Researcher: The target is a DUF5648 domain-containing protein from Bifidobacterium, possibly just one domain of it: MSLTDANGDCQGWTPVTVTAADTAVMFRLYNRFTGEHFYTSSLVERDSLVKVGWRSEGTGWVAPVSGAPVYRLYNPYAPGGDHHYTMSVRERDALVKAGWRAEGVGWYSGGSVRVLREYNPYARTGTHNYTTDPKEDTALVKAGWRAEGTGWYAVKAK

The starting design is a 90-residue minibinder: DDDDDDDDDDDERRRLMKIAYKVQKEVYKVRRKTGGDDDDAIAALLMKLIRKYKNNKDIVQFIMQIAYNYNKKSNDSFMAELQAFADSLQ

This is the structural model for those sequences.
């Protein structure tokens, strides 16, 4: 005794597998009071920050929704506050021990596009910028920032 | 040159950073006294600072940004209450 497929429709159907990359757009924001650049894929967070006066600077990069995590930390003791982003579990744990608040996984690293990191040695807060644009990296170096190479990877520059 | 174009923003940022250092000192005093995060004590501090600087919109906005980063909850009543307090001083 054989069972007929309940909807008969599926019996002859061969699904076409559509490969889709699940990605998240990373937004960059700028705080004119502190000079800090902030990164999030959350529209709610972006809109909340704009509401309290951060400037939206559009898309920074496109990240995968899974992969090697990039952790976000917040230092409430820095003047005006400050964030740090790292793939290093050791650095995350050291910062937590030093009094920073772990804010979980901010996004993931993955893909072939380099996200470049720059350090501003003249700032006390907002000391890092991240960009996929080599022209921005070069311009920041000309302005006195230190290029620090690749921080993580992205699927697409924007 | 680019330096001339940026002077007003740099001066404003430096002034606001001096205020940020004062706020940091007060936050540190609260945490030392309470032994950790104490939302009621931090809220009281921020309201005191908003009252002190109520006539300077940039400083009040800066204090609101500190409050948001400390709290990190977009629809928290904490932020709404702090904003309502700031508005009541107009």
């Amino acid at each position: 005794m054989s069972l007929t497929d309940a909807n008969g429709d599926c019996q002859g159907w061969t699904p076409v597998t559509v490969t889709a990359a699940d990605t998240a757009v990373m937004f960059r924001l700028y705080n004119r009071f502190t000079g800090e650049h902030f990164y999030t894929s959350s529209l709610v967070e972006r809109d909340s920050l704009v509401k309290v006066g951060w400037r939206s600077e559009g898309t920074g990069w496109v990240a995968p929704v899974s992969g090697a995590p990039v952790y976000r930390l917040y230092n409430p003791y820095a003047p005006g506050g400050d964030h740090h982003y790292t793939m290093s579990v050791r650095e995350r744990d050291a910062l937590v021990k030093a009094g920073w608040r772990a804010e979980g996984v901010g996004w993931y690293s993955g893909g072939s596009v380099r996200v470049l990191r720059e350090y501003n040695p003249y700032a006390r807060t907002g000391t890092h910028n991240y960009t996929t644009d080599p022209k921005e990296d070069t311009a920041l170096v000309k302005a006195g920032w230190r290029a620090e190479g690749t921080g993580w990877y992205a699927v697409k520059a924007k | 040159d680019d330096d001339d174009d940026d002077d007003d923003d740099d001066d404003e940022r430096r002034r606001l950073m001096k205020i940020a250092y004062k706020v940091q000192k007060e936050v540190y005093k609260v945490r030392r006294k309470t032994g950790g995060d104490d939302d009621d004590a931090i809220a009281a501090l921020l309201m005191k600072l908003i009252r002190k600087y109520k006539n300077n919109k940039d400083i009040v906005q800066f204090i609101m940004q500190i409050a948001y980063n400390y709290n990190k909850k977009s629809n928290d009543s904490f932020m709404a209450e702090l904003q309502a307090f700031a508005d009541s001083l107009q």

How does it sit?

Modeller: Binder helix 1 lies against target loop residues F33, P76, Y77, P79 and R124. Helix 3 also meets target F33 and runs across S48, L49, V52 and W54. The structures and binding effects here all come from computation, not measurement.

Researcher: What happens with binder mutations Q61→I and Y68→F? Q61 hydrogen-bonds to target R32 and touches F33, V52 and G53; Y68 rests on target S48 and L49.

Modeller: Predicted affinity falls, and no reliable binding pose emerges. Lost polar groups may matter, but neither mutation can be singled out.

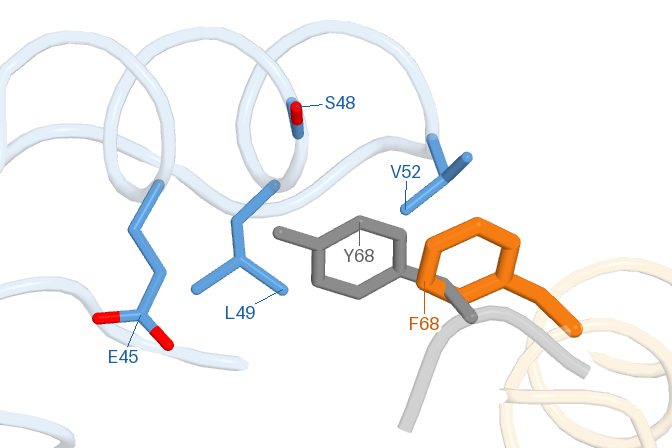
Binder Y68→F beside target S48, L49 and V52, with the old side chain gray, the new one orange and target residues blue. Only one of the repeated predictions is pictured each time, with dashes for its possible hydrogen bonds; the description keeps to bonds found in a majority of the models.

Researcher: And R31→L with G36→P? Binder R31 touches target P76 and hydrogen-bonds to Y77, while loop residue G36 has no steady partner.

Modeller: The modelled interaction gets stronger, making this candidate the running best. L31 meets target Y77, and P36 covers P76 and Y77. The pose shifts: binder D37 gains a salt bridge to target R101, while binder Q61, Y70 and K72 lose some contacts. Added packing and a stiffer loop may help, though the credit belongs to the pair.

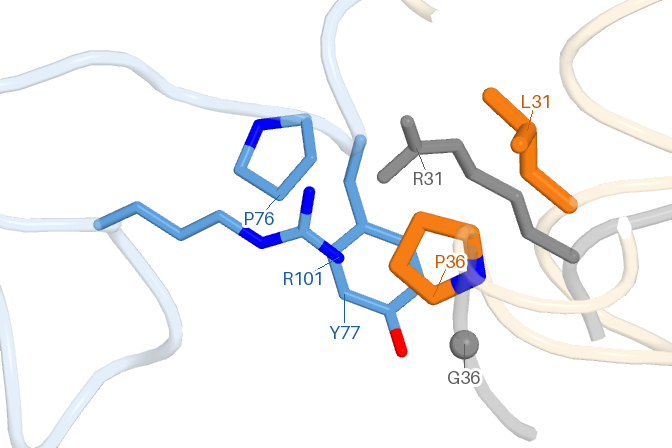
R31→L and G36→P near target P76, Y77 and R101, with the old binder superimposed on the new pose.

Researcher: Binder F62 sits against target F33, T34 and G80. What does F62→N do?

Modeller: It is predicted to destabilize the complex greatly, leaving the binder's placement uncertain. A small polar amide probably cannot replace the ring's packing.

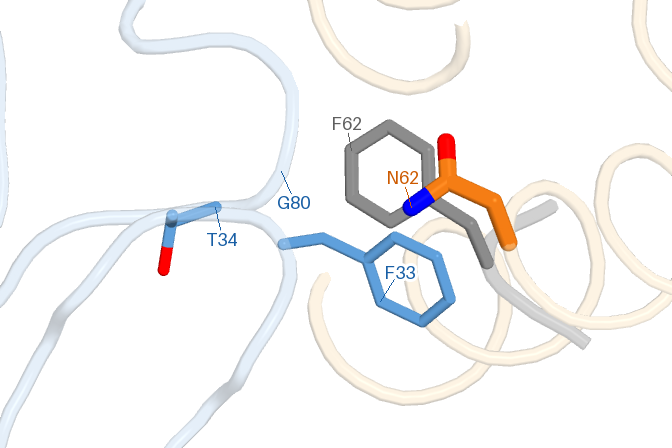
F62→N, overlaid on the earlier pose, beside target F33, T34 and G80.

Researcher: And F62→L, against that same patch?

Modeller: Predicted affinity again falls steeply, with no dependable pose. Hydrophobicity alone seems insufficient; the ring's size and flat face probably matter.

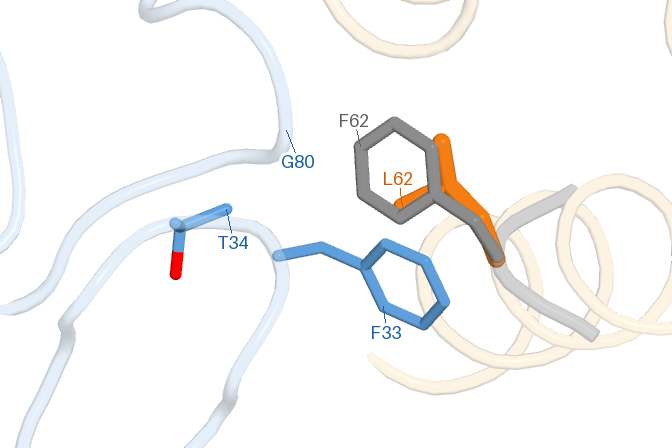
F62→L beside target F33, T34 and G80.

Researcher: Binder loop residue G35 only grazes target Y77. What about G35→Y?

Modeller: The modelled interaction gets much weaker. The tyrosine reaches target P76 and hydrogen-bonds to R101, and binder R32 meets target Y77. However, binder P36 loses its packing and D37 its salt bridge, so the new contacts apparently displace more useful ones.

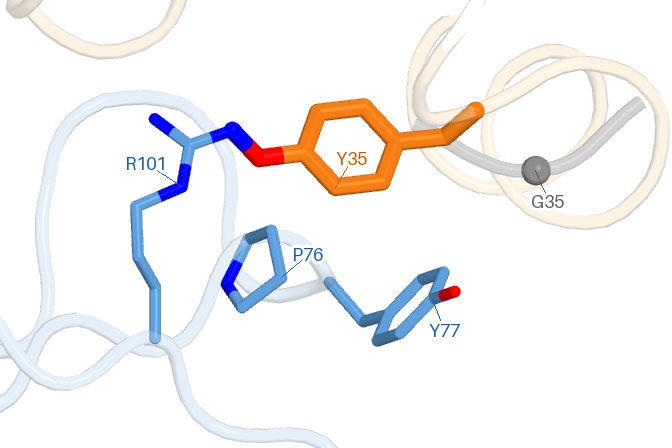
G35→Y near target P76, Y77 and R101.

Researcher: How about Y70→L with K72→E? Binder Y70 lies on target P76 and hydrogen-bonds to its backbone; K72 pairs with target E103.

Modeller: Together they are predicted to destabilize the complex severely. L70 only brushes P76, and E72 forms a salt bridge with target R101 instead, which presumably cannot repay the losses.

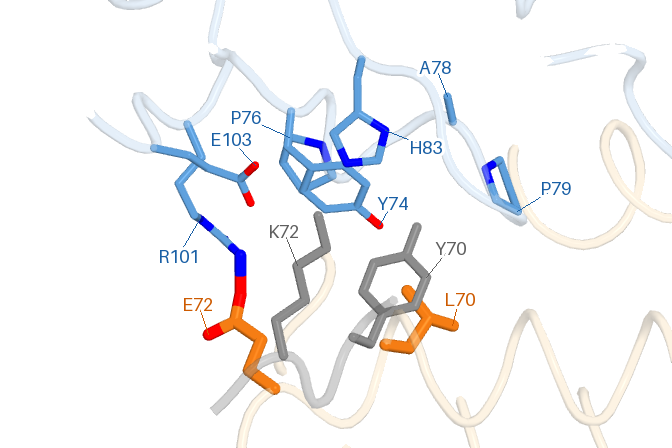
Y70→L and K72→E near target P76, R101 and E103.

Researcher: In helix 1, L16 leans on target F33. What comes of L16→F?

Modeller: A large fall in predicted affinity, with no trustworthy pose. The bulkier ring may crowd F33.

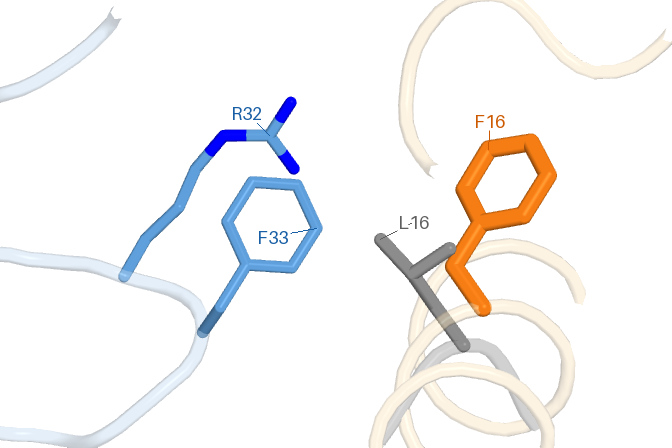
L16→F beside target R32 and F33.

Researcher: Binder Y21 lies against target R124 and hydrogen-bonds to it. And Y21→V?

Modeller: The modelled interaction gets weaker. Valine keeps no lasting contact with the target, though that alone may not be the cause.

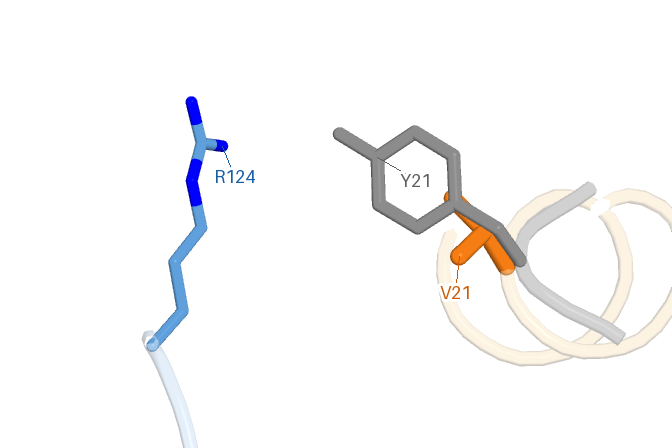
Y21→V near target R124.

Researcher: What about Y68→S, where helix 3 meets target S48 and L49?

Modeller: Predicted affinity falls sharply, and the binder cannot be placed with confidence. Without a pose, the reason remains unclear.

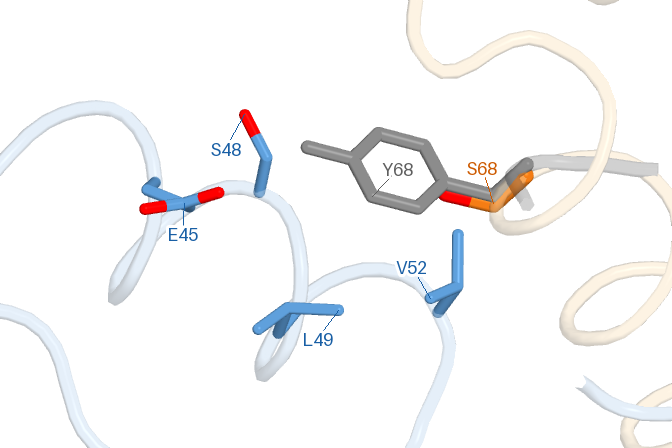
Y68→S, overlaid on the earlier pose, near target S48, L49 and V52.

Researcher: Consider Q61→L with F62→W. Binder Q61 hydrogen-bonds to target R32 and touches G53; F62 contacts target F33, T34 and G80.

Modeller: This pair is predicted to destabilize the complex. W62 keeps the same partners, while L61 touches target V52 and G53 but lacks the R32 bond. That loss or the larger ring could be responsible.

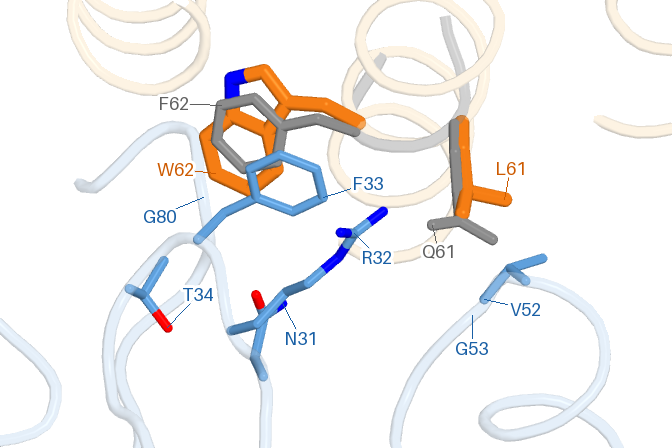
Q61→L and F62→W among target R32, F33, T34, V52, G53 and G80.

Researcher: And Y21→R, replacing the tyrosine bonded to target R124?

Modeller: Predicted affinity rises, and R21 joins L31 and P36 in the running best. The arginine has no steady target partner, and binder D58 loses its touch on target F33. Valine also gave up R124, so the contacts do not explain this gain.

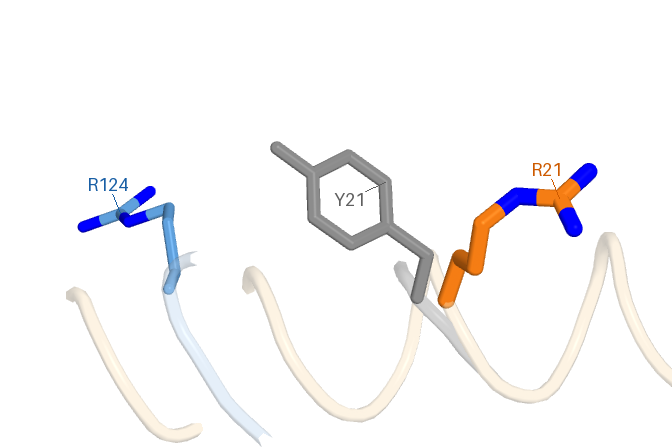
Y21→R near target R124.

Researcher: What of L16→V with Q61→F? Binder L16 touches target F33, and Q61 engages target R32 and G53.

Modeller: The modelled interaction becomes far weaker, without a convincing pose. Valine may fall short of F33, and a phenyl ring cannot keep glutamine's hydrogen bond, but their effects are not separable.

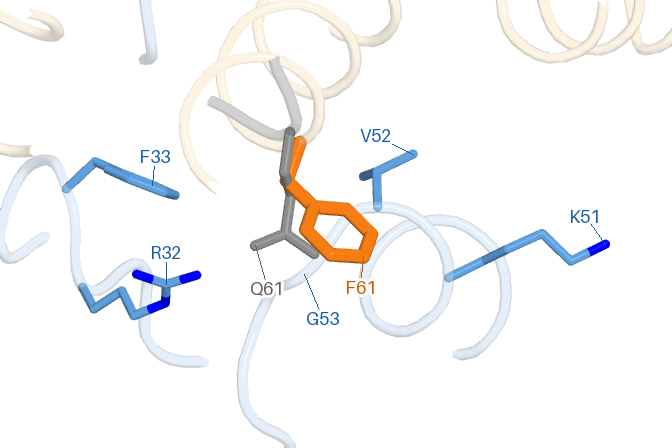
Q61→F near target R32, F33, V52 and G53.

Researcher: Take D58→E with Q65→F. Binder D58 forms a salt bridge with target R32. Q65 nestles against target F33, V52 and W54, hydrogen-bonding to N31 and the backbones of V52 and G53.

Modeller: Predicted affinity falls a long way, and no pose is well supported. The rigid ring may fit poorly, or the longer acid may misalign the salt bridge.

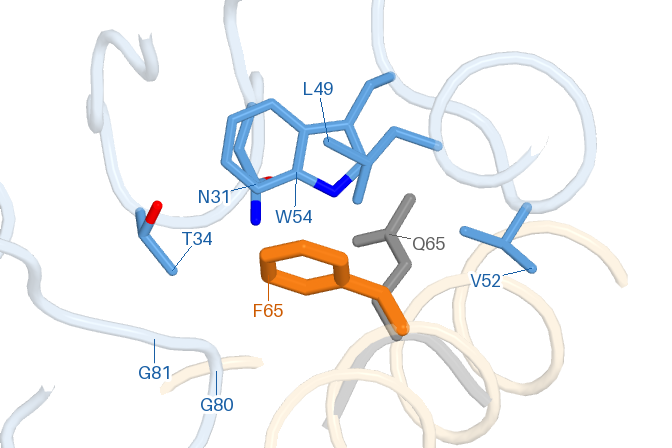
Q65→F among target N31, V52 and W54.

Researcher: Binder I66 touches target P79. How does I66→M fare?

Modeller: It is predicted to destabilize the complex. Methionine reaches target P79 and G80, but binder L31 loses P79. The branched isoleucine may support the neighbouring packing better.

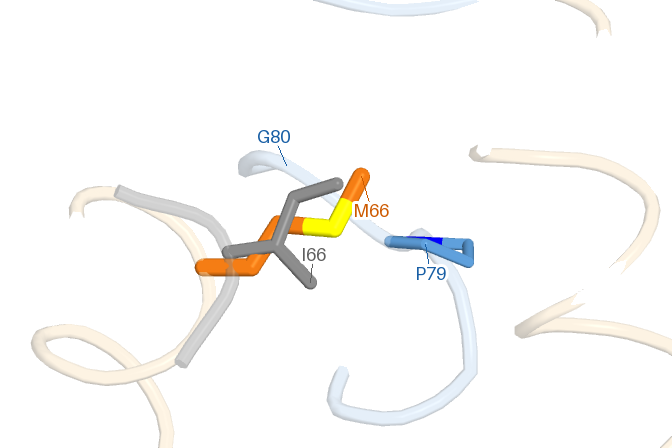
I66→M beside target P79 and G80.

Researcher: And N69→D? Binder N69 rests on target Y74 and hydrogen-bonds to the G80 backbone.

Modeller: Predicted affinity is about unchanged, so the running best stays. Aspartate keeps Y74 and bonds to the target's G81 backbone instead, plausibly an even trade between similar shapes.

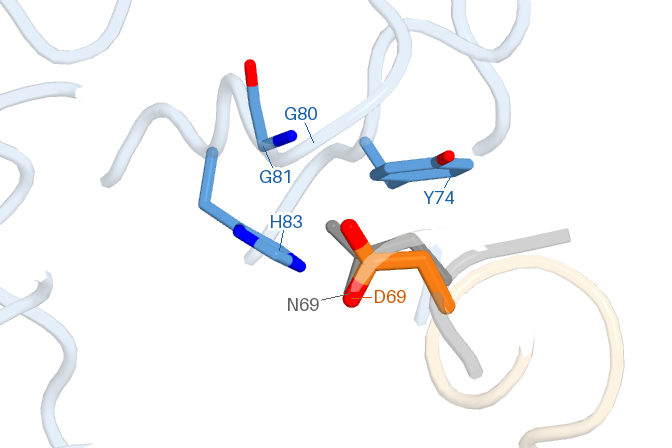
N69→D near target Y74, G80 and G81.

Researcher: What does Q61→K do on its own, at the contact with target R32 and G53?

Modeller: The modelled interaction weakens greatly, and the pose becomes uncertain. Lysine probably loses the hydrogen bond while bringing a positive charge close to R32.

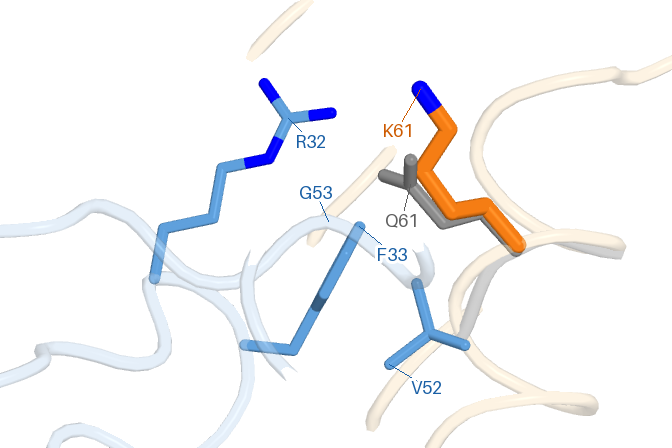
Q61→K near target R32 and G53.

Researcher: And Y68→D, replacing the ring on target S48 and L49?

Modeller: Predicted affinity holds roughly level, and the running best keeps tyrosine. Aspartate merely skims target L49 and V52, while binder F62 gains target G80. The ring therefore seems dispensable, and the contacts do not explain why serine fares so much worse.

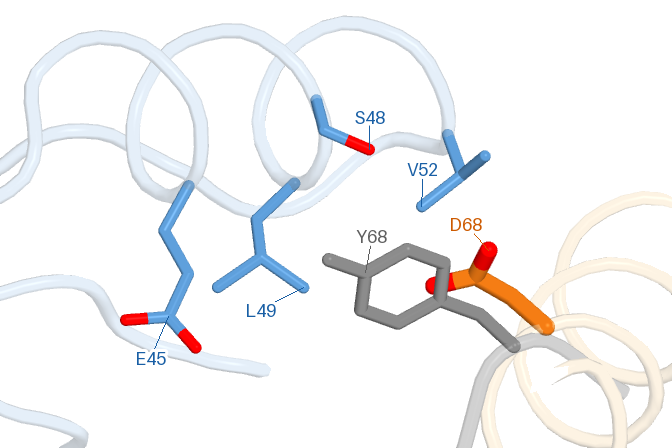
Y68→D near target S48, L49 and V52.

Researcher: What about Q65→M, replacing the glutamine that bonds to target N31, V52 and G53 beside F33 and W54?

Modeller: It is predicted to stabilize the complex and enters the running best. Methionine gives up the hydrogen bonds but fits against all those residues; binder D58 also gains target F33, and F62 gains G80. A flexible nonpolar chain probably fills this site well, where phenylalanine may be too rigid.

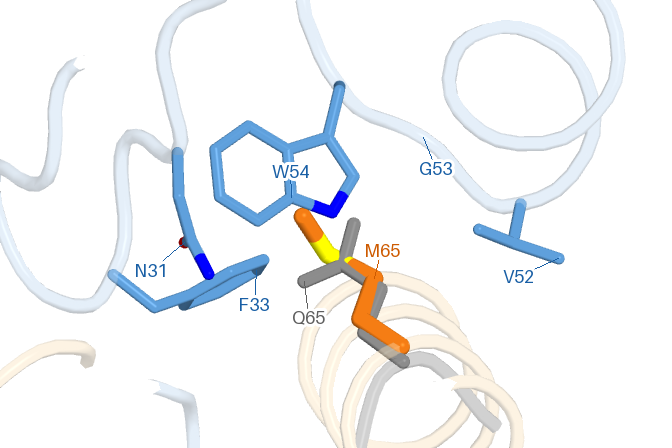
Q65→M among target N31, F33, V52, G53 and W54.

Researcher: Which design is best overall?

Modeller: The one carrying Y21→R, R31→L, G36→P and Q65→M. Its interface is confidently modelled, and its predicted affinity is far above that of the start. Its sequence is: DDDDDDDDDDDERRRLMKIARKVQKEVYKVLRKTGPDDDDAIAALLMKLIRKYKNNKDIVQFIMMIAYNYNKKSNDSFMAELQAFADSLQ

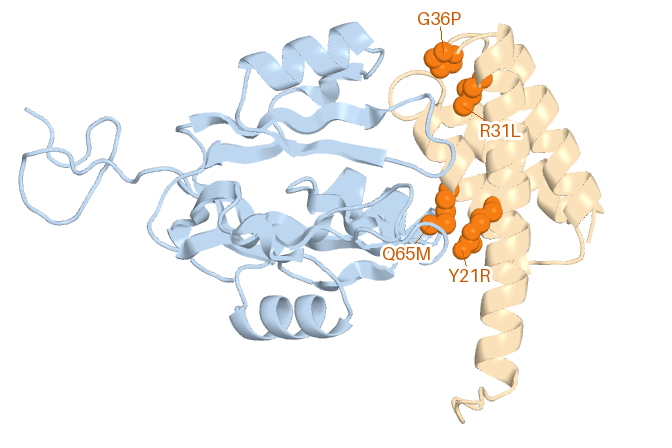
The final complex, with the target pale blue, the binder pale orange and the side chains changed from the start as orange spheres.

Researcher: What does this target want from a binder?

Modeller: The predictions favor well-fitted nonpolar packing on two patches. Around target F33, V52 and W54, that means binder leucine at 16, phenylalanine at 62 and methionine at 65. Along target P76 to G80, it means L31 and P36 together, with I66 and a glycine at 35.

They also favor keeping the polar pairings: binder D58 and Q61 with target R32, D37 with target R101, Y70 with the target's P76 backbone, and K72 with target E103, although only Q61 among these is mutated alone. Arginine is preferred at 21 for unclear reasons, and 68 and 69 tolerate aspartate.

They disfavor smaller side chains at 62, added bulk at 16 or 35, lysine at 61, valine at 21, methionine at 66 and serine at 68. Judge each new contact by what it displaces as well as what it adds.